# Fitting a nanobody to a charged helical surface

Charged and oily side chains lie side by side on this largely helical face of nitrile hydratase subunit beta. A binder must cover the hydrophobic patches while offering polar partners to any charges it shields from water. Here the binder is a nanobody of 114 residues.

Target sequence: MNTANLQLEGLIMAVAAISDTLVAKGVVTHQEIAAALGQAERAVDRDNDHELSDSNRAATLFPIRVLLLANEAAQRGKTFTFSDYAELVGKLT

Starting nanobody: QVQLVESGGGLVQVGGSLRLSCVVSGSISILNTIGWYRQAPGKRREMVADIYLSGDTDYAGSVKGRFTISRDNAKKTSYLQMNNVKPEDTGVYYCRLFQDRYYWGQGTQVTVSS

This is the structural model for those sequences.
Amino acid sequence: MNTANLQLEGLIMAVAAISDTLVAKGVVTHQEIAAALGQAERAVDRDNDHELSDSNRAATLFPIRVLLLANEAAQRGKTFTFSDYAELVGKLT
Amino acid sequence: QVQLVESGGGLVQVGGSLRLSCVVSGSISILNTIGWYRQAPGKRREMVADIYLSGDTDYAGSVKGRFTISRDNAKKTSYLQMNNVKPEDTGVYYCRLFQDRYYWGQGTQVTVSS
Repeated sequence: MNTANLQLEGLIMAVAAISDTLVAKGVVTHQEIAAALGQAERAVDRDNDHELSDSNRAATLFPIRVLLLANEAAQRGKTFTFSDYAELVGKLT
Repeated sequence: QVQLVESGGGLVQVGGSLRLSCVVSGSISILNTIGWYRQAPGKRREMVADIYLSGDTDYAGSVKGRFTISRDNAKKTSYLQMNNVKPEDTGVYYCRLFQDRYYWGQGTQVTVSS
């Protein structure tokens, strides 16, 4: 098990937990979270300056896209488990 | 491996409509970007539309307002709805997927006739 993958997994879970807390307190909606994450997704995927390889672009997109899925699940009343995040992180390595 | 199969191409009258489908199979994750590209004879393959996991879309200026890209993640399928088609829309339409690298389908021919 790779230490960097565990640290990424922990960071993704922490961001999702903070996001869910802000939604629960009425600070933002799930739709607003999705819009913010979507802007980040487009910004990374549309980078045309040729500084990112396909592999590096995919790696950069991964945490943004995991958070998009987690936010969608939370909107439906479902919370990703540690196992769910670990599985998704492992699929890209 | 990832496989993309386009369908729905054919002959369509100027001003008409056509819906293209792209079914993705194999070792795929829904963590991807799906796009449609087209190539007319003697021309370079050009972007038509992209759809991101978020549902955000990008369109080439020449098709904006006439074409709509969508995706159904449960069916692993992307659609390109082509409305108000013009002769310049004639070409081979390719589905493209970016996951860990780019994957391409074999293409489906669209011919716009008067």

All structures and binding outcomes here come from computed models of the complex, not from measurements. Each trial makes replacements in the best design so far. Residues are numbered sequentially along each chain, not by an antibody scheme, and CDR1, CDR2 and CDR3 are the nanobody's binding loops.

## Trial 1: leucine 53 to glutamine, phenylalanine 98 to glutamate

Leu53 in CDR2 rests against target Arg65 and Leu69 and makes a backbone hydrogen bond to Glu41. Phe98 in CDR3 lies against target Asp54, Arg57, Ala58 and Leu61.

The prediction for this pair is affinity-reducing, so the starting design stays. No reliable binding arrangement emerges. Polar side chains may be poor substitutes beside the target's leucines.

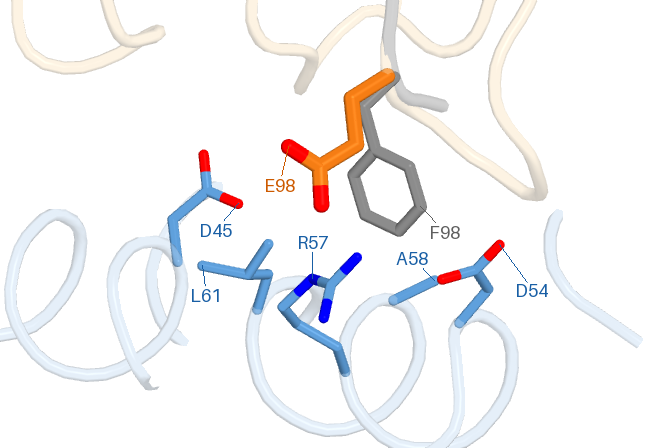
Phenylalanine 98 to glutamate, overlaid on the earlier pose, with the old side chain gray, the new one orange and target residues, including Asp54 and Leu61, blue. Here and below, any dashes link polar atoms that lie close in one sampled model; the text counts only contacts that most of the models share.

## Trial 2: tyrosine 52 to lysine, phenylalanine 98 to histidine, tyrosine 102 to leucine

Binder Tyr52 covers target Glu41, Arg42, Asp45 and Arg46. Binder Phe98 and Tyr102 both touch target Asp54, and the tyrosine hydrogen-bonds to target Arg57.

Compared with the best design so far, this set is predicted to reduce affinity and is dropped. Its contacts are uncertain, but losing large aromatic surfaces may cost packing.

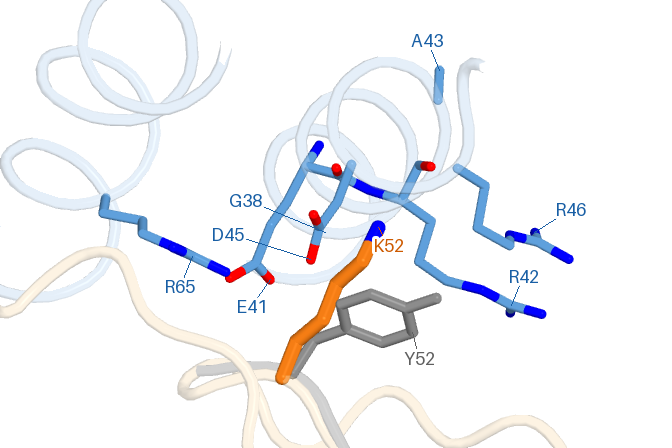
Tyrosine 52 to lysine, overlaid on the earlier pose near target Glu41, Arg42 and Asp45.

## Trial 3: tyrosine 52 to serine, aspartate 56 to histidine

Binder Tyr52 and Asp56 both lean on target Arg42.

The modelled effect on binding is a reduction, and neither replacement is kept. The variant cannot be placed with confidence. Serine probably covers less surface than the ring, while histidine removes a negative charge beside the arginine.

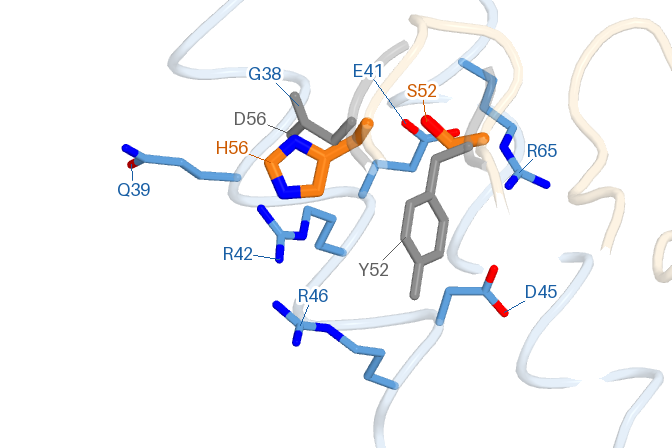
Tyrosine 52 to serine and aspartate 56 to histidine, overlaid on the earlier pose around target Arg42.

## Trial 4: leucine 53 to tyrosine, phenylalanine 98 to leucine

Binder Leu53 meets target Arg65 and Leu69, while binder Phe98 covers the patch around target Ala58.

These replacements are computed to be affinity-reducing and are set aside. There is no dependable structure to inspect. Both new side chains can make hydrophobic contacts, so shape may be the difficulty.

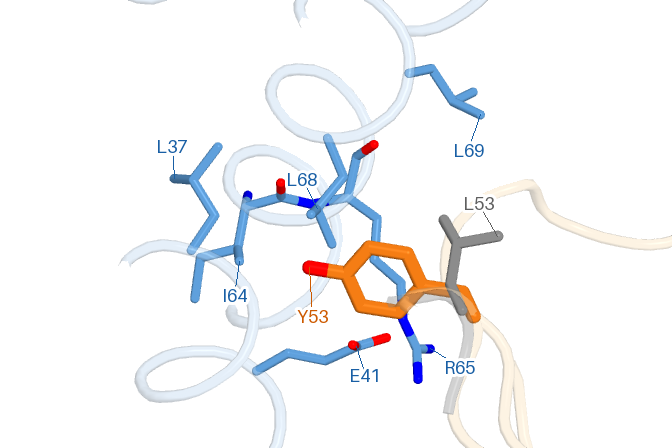
Leucine 53 to tyrosine, overlaid on the earlier pose near target Arg65, Leu68 and Leu69.

## Trial 5: tyrosine 52 to threonine, aspartate 58 to tyrosine

Asp58 in CDR2 forms salt bridges with target Arg42 and Arg46, which binder Tyr52 also touches.

The pair is predicted to lower affinity, leaving the starting design in place. The new interface is unresolved, and the loss of either the ring at 52 or the charge at 58 could be responsible.

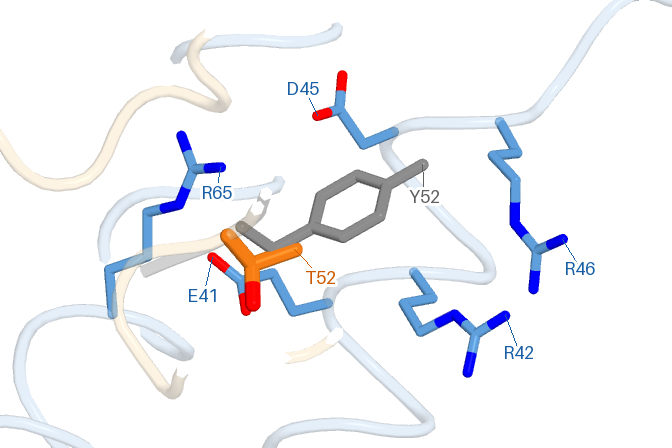
Tyrosine 52 to threonine, overlaid on the earlier pose near target Arg42 and Arg46.

## Trial 6: serine 54 to histidine, phenylalanine 98 to tryptophan

Ser54 in CDR2 hydrogen-bonds to target Glu41 through backbone and side chain, and touches Leu68. Binder Phe98 sits against target Ala58 and Leu61.

The expected effect is weaker binding, so the pair is discarded. No clear docking position appears. Both replacements add bulk, which may crowd the interface.

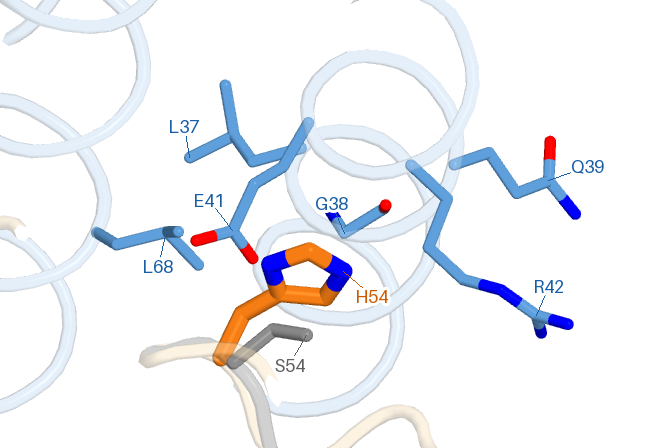
Serine 54 to histidine, overlaid on the earlier pose near target Gly38, Glu41 and Leu68.

## Trial 7: threonine 33 to glycine, tyrosine 52 to lysine

Thr33 in CDR1 hydrogen-bonds to target Asp45 and Arg65, and binder Tyr52 rests on the same aspartate.

The prediction is affinity-reducing, and the starting design is retained. The variant's placement is unreliable. Glycine has no hydroxyl to offer, and lysine may sit uneasily near the target's arginines.

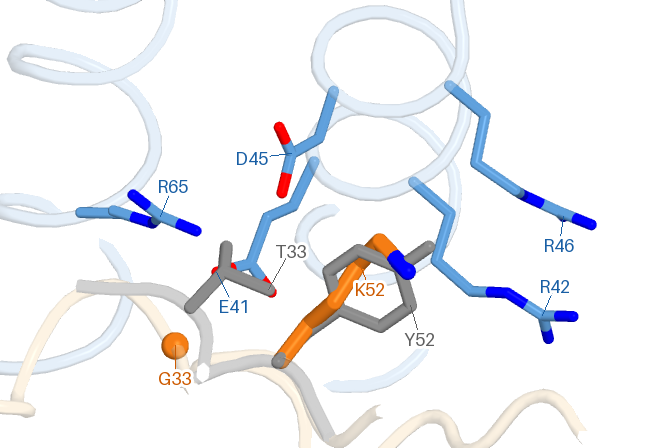
Tyrosine 52 to lysine and threonine 33 to glycine, overlaid on the earlier pose near target Asp45 and Arg65.

## Trial 8: threonine 57 to aspartate, phenylalanine 98 to valine

Thr57 in CDR2 only grazes target Arg42, whereas binder Phe98 reaches from target Asp54 to Leu61.

Against the best design so far, the pair is predicted to reduce affinity and is not kept. Its geometry is uncertain. Valine may be too short to replace the ring, though the added charge could also matter.

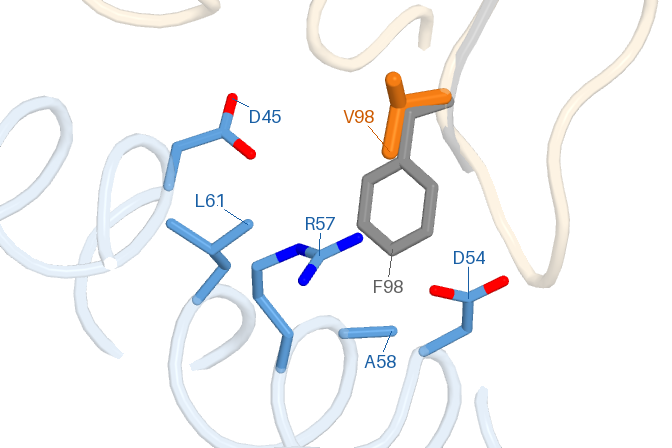
Phenylalanine 98 to valine, overlaid on the earlier pose near target Arg57, Ala58 and Leu61.

## Trial 9: leucine 31 to serine, serine 54 to histidine

Leu31 in CDR1 contacts target Phe62, Arg65 and Leu69, while binder Ser54 bonds to target Glu41.

The computed effect on binding is a reduction, so nothing carries forward. Without a trustworthy complex, lost hydrophobic contact and disturbed hydrogen bonding are both plausible causes.

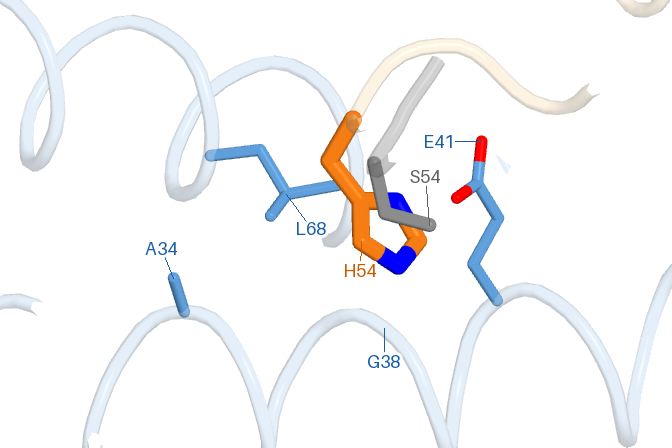
Serine 54 to histidine, overlaid on the earlier pose near target Ala34, Gly38 and Glu41.

## Trial 10: threonine 33 to lysine, tyrosine 52 to phenylalanine

Binder Thr33 bonds to target Asp45 and Arg65, and binder Tyr52 lies across target Glu41, Arg42, Asp45 and Arg46.

This pair is modelled as affinity-enhancing and gives the new best design so far. Lys33 forms a salt bridge with target Asp45, although it approaches the like charge of target Arg57. Phe52 keeps the ring's contacts except Arg46.

Elsewhere in CDR1, Ser29 and Ile30 gain target Leu88, and Asn32 gains target Arg65. Binder Ile30 leaves target Leu69, and binder Leu31 leaves target Phe62 and Arg65. A new charge pair beside a preserved ring may explain the gain, but neither replacement is tested alone.

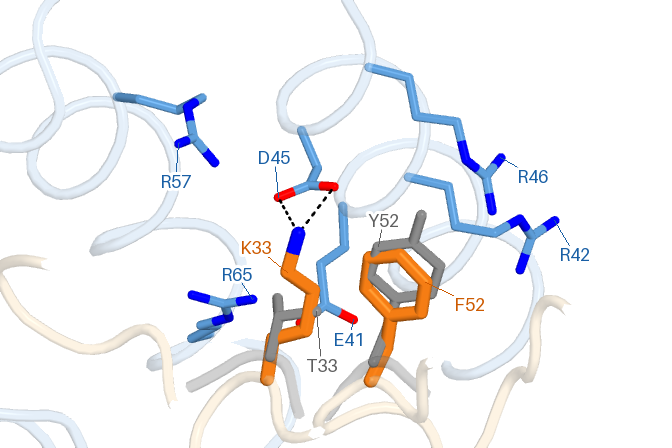
Tyrosine 52 to phenylalanine and threonine 33 to lysine, with target Arg42, Asp45 and Arg57.

## Trial 11: asparagine 32 to phenylalanine, arginine 101 to lysine, tyrosine 102 to threonine

Binder Asn32 touches target Arg65 and hydrogen-bonds to the backbone of Val89. In CDR3, Arg101 brushes target Asp54, while Tyr102 rests on it and bonds to target Arg57.

The set is predicted to reduce affinity greatly and is dropped. No convincing complex forms in the model, so contacts cannot identify the cause.

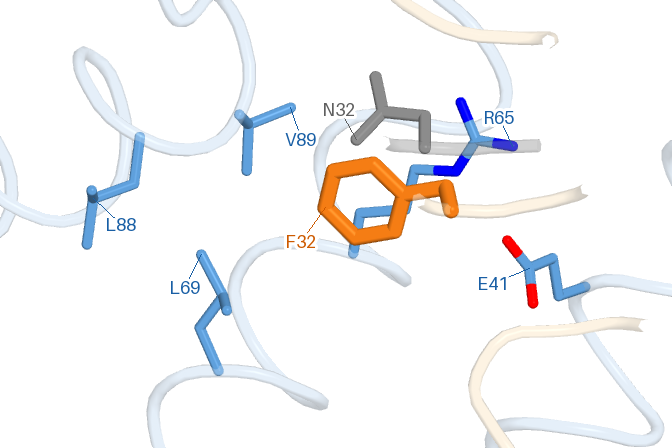
Asparagine 32 to phenylalanine, with target Arg65, Leu88 and Val89.

## Trial 12: leucine 53 to tyrosine, aspartate 58 to tyrosine

Binder Leu53 now nestles against target Arg65, Leu68 and Leu69, while binder Asp58 no longer has a steady partner.

The predicted effect on binding is a large reduction, and both originals stay. The new contacts are unknown. Tyrosine may be too bulky at 53, which would also fit trial 4.

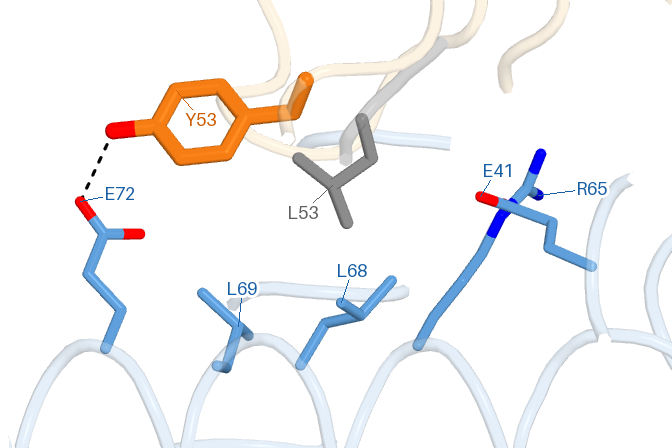
Leucine 53 to tyrosine, with target Arg65, Leu68 and Leu69.

## Trial 13: isoleucine 30 to valine, threonine 57 to leucine, aspartate 58 to glutamate

Binder Ile30 touches target Leu88, and binder Thr57 and Asp58 make no consistent contact.

The computed outcome is affinity-enhancing, and all three replacements carry forward. Val30 still meets target Leu88. Leu57 makes a backbone hydrogen bond to target Arg42, which Glu58 only skims, and binder Arg101 settles against target Asp54. Because the new bond uses the backbone, any benefit from leucine may come indirectly, through loop positioning.

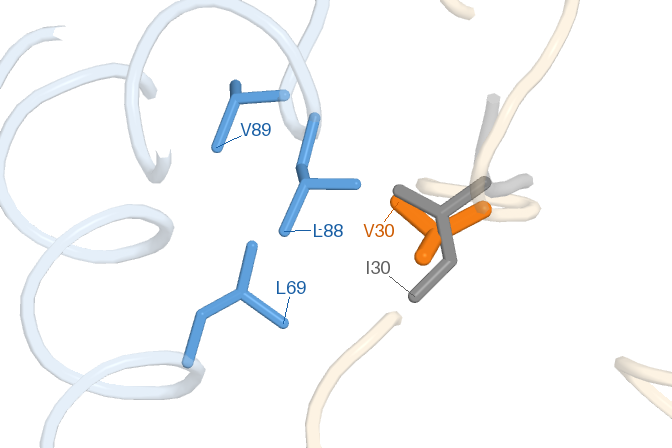
Isoleucine 30 to valine, with target Leu69, Leu88 and Val89.

## Trial 14: asparagine 32 to phenylalanine, tyrosine 102 to threonine

Binder Asn32 hydrogen-bonds to target Arg65 and the backbone of Val89. Binder Tyr102 touches target Asp54 and now bonds to Asp47.

The pair is predicted to enhance affinity and is kept. Phe32 lies against target Arg65, Leu88 and Val89, and Thr102 hydrogen-bonds to target Asp54 through backbone and side chain. Binder Phe98 and Gln99 gain backbone bonds to target Arg65, while binder Arg101 loses its packing.

The ring probably suits the hydrophobic patch, and the smaller threonine may let CDR3 settle closer. The same replacements appear in trial 11, so the different outcome may reflect Lys101 there, the changes from trial 13 here, or both.

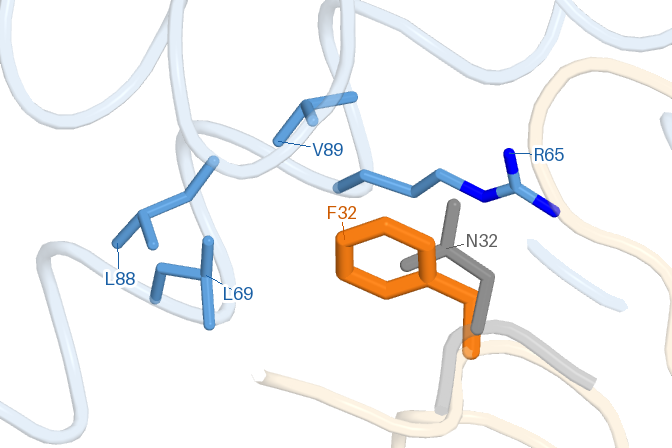
Asparagine 32 to phenylalanine, with target Arg65, Leu69, Leu88 and Val89.

## Trial 15: phenylalanine 52 to isoleucine, serine 54 to threonine, phenylalanine 98 to tryptophan

Binder Phe52 covers target Glu41, Arg42 and Asp45, and binder Ser54 bonds to that glutamate. Binder Phe98 occupies the patch around target Ala58.

The expected effect on binding is a steep reduction, so the set is discarded. The model finds no assured placement. Although chemically conservative, these replacements add branching or bulk that may spoil a close fit.

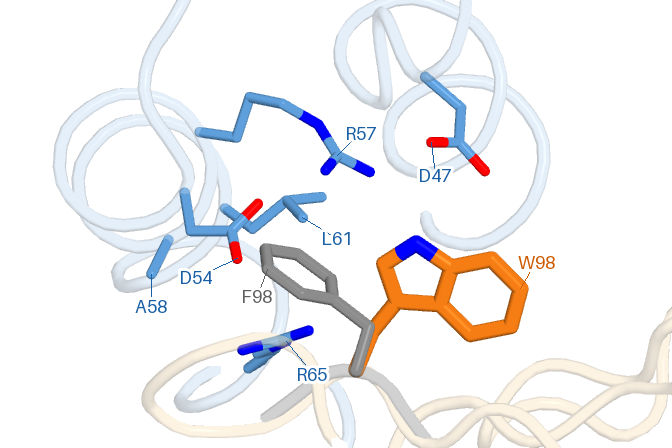
Phenylalanine 98 to tryptophan, overlaid on the earlier pose near target Arg57, Ala58 and Leu61.

## Trial 16: arginine 101 to asparagine, threonine 102 to tyrosine

Binder Arg101 lightly contacts target Asp54, to which binder Thr102 hydrogen-bonds.

The prediction is strongly affinity-reducing, and neither replacement is kept. Asn101 remains marginal, and Tyr102 touches Asp54 without bonding to it. The backbone bonds from binder Phe98 and Gln99 to target Arg65 also disappear. This mirrors trial 14 and suggests that threonine helps seat CDR3, though losing Arg101 may contribute.

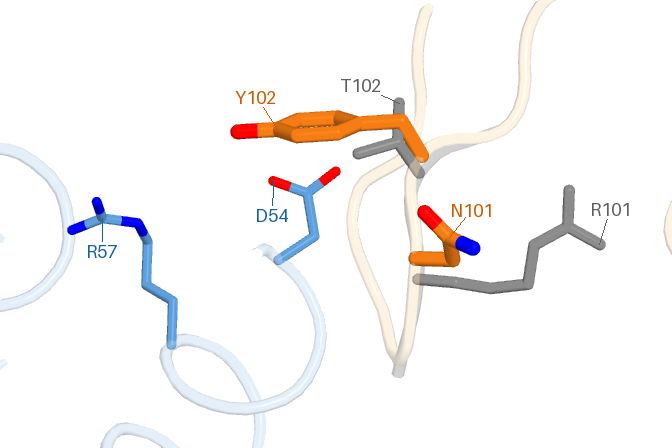
Threonine 102 to tyrosine and arginine 101 to asparagine, with target Asp54 and Arg57.

## What this target wants from a binder

The best design overall comes from trial 14 and includes the replacements from trials 10 and 13. It is predicted to bind far better than the start, with moderate confidence in the modelled interface.

Final nanobody: QVQLVESGGGLVQVGGSLRLSCVVSGSISVLFKIGWYRQAPGKRREMVADIFLSGDLEYAGSVKGRFTISRDNAKKTSYLQMNNVKPEDTGVYYCRLFQDRTYWGQGTQVTVSS

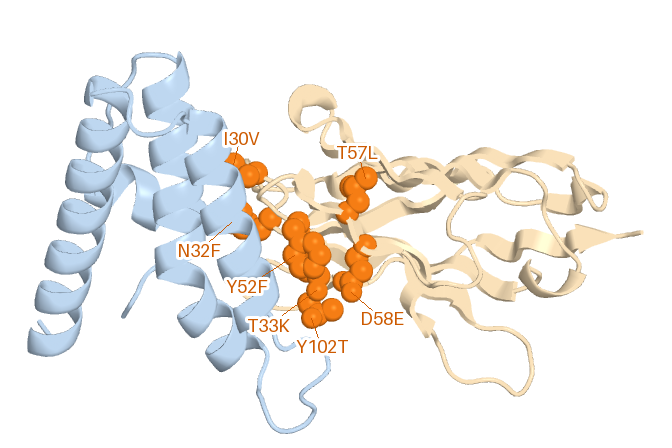
The final complex, with the target pale blue, the binder pale orange and side chains that differ from the start as orange spheres.

The predictions favor hydrophobic side chains of particular shapes: phenylalanine at 32 against target Leu88 and Val89, at 52 across target Glu41, Arg42 and Asp45, and at 98 against target Ala58 and Leu61, with leucine at 53 beside target Leu68.

They also favor partners for the target's acids: small hydroxyl side chains at 54 and 102 for target Glu41 and Asp54, and lysine at 33 for target Asp45 and Asp47. Binder Arg96 and framework Tyr37 also engage Asp47, while backbone bonds from binder positions 57, 98 and 99 hold target Arg42 and Arg65.

The predictions disfavor combinations that remove the ring at 52 or replace binder Leu53, Ser54, Phe98 or Arg101. Since every trial changes several residues, these preferences are best supported in combination.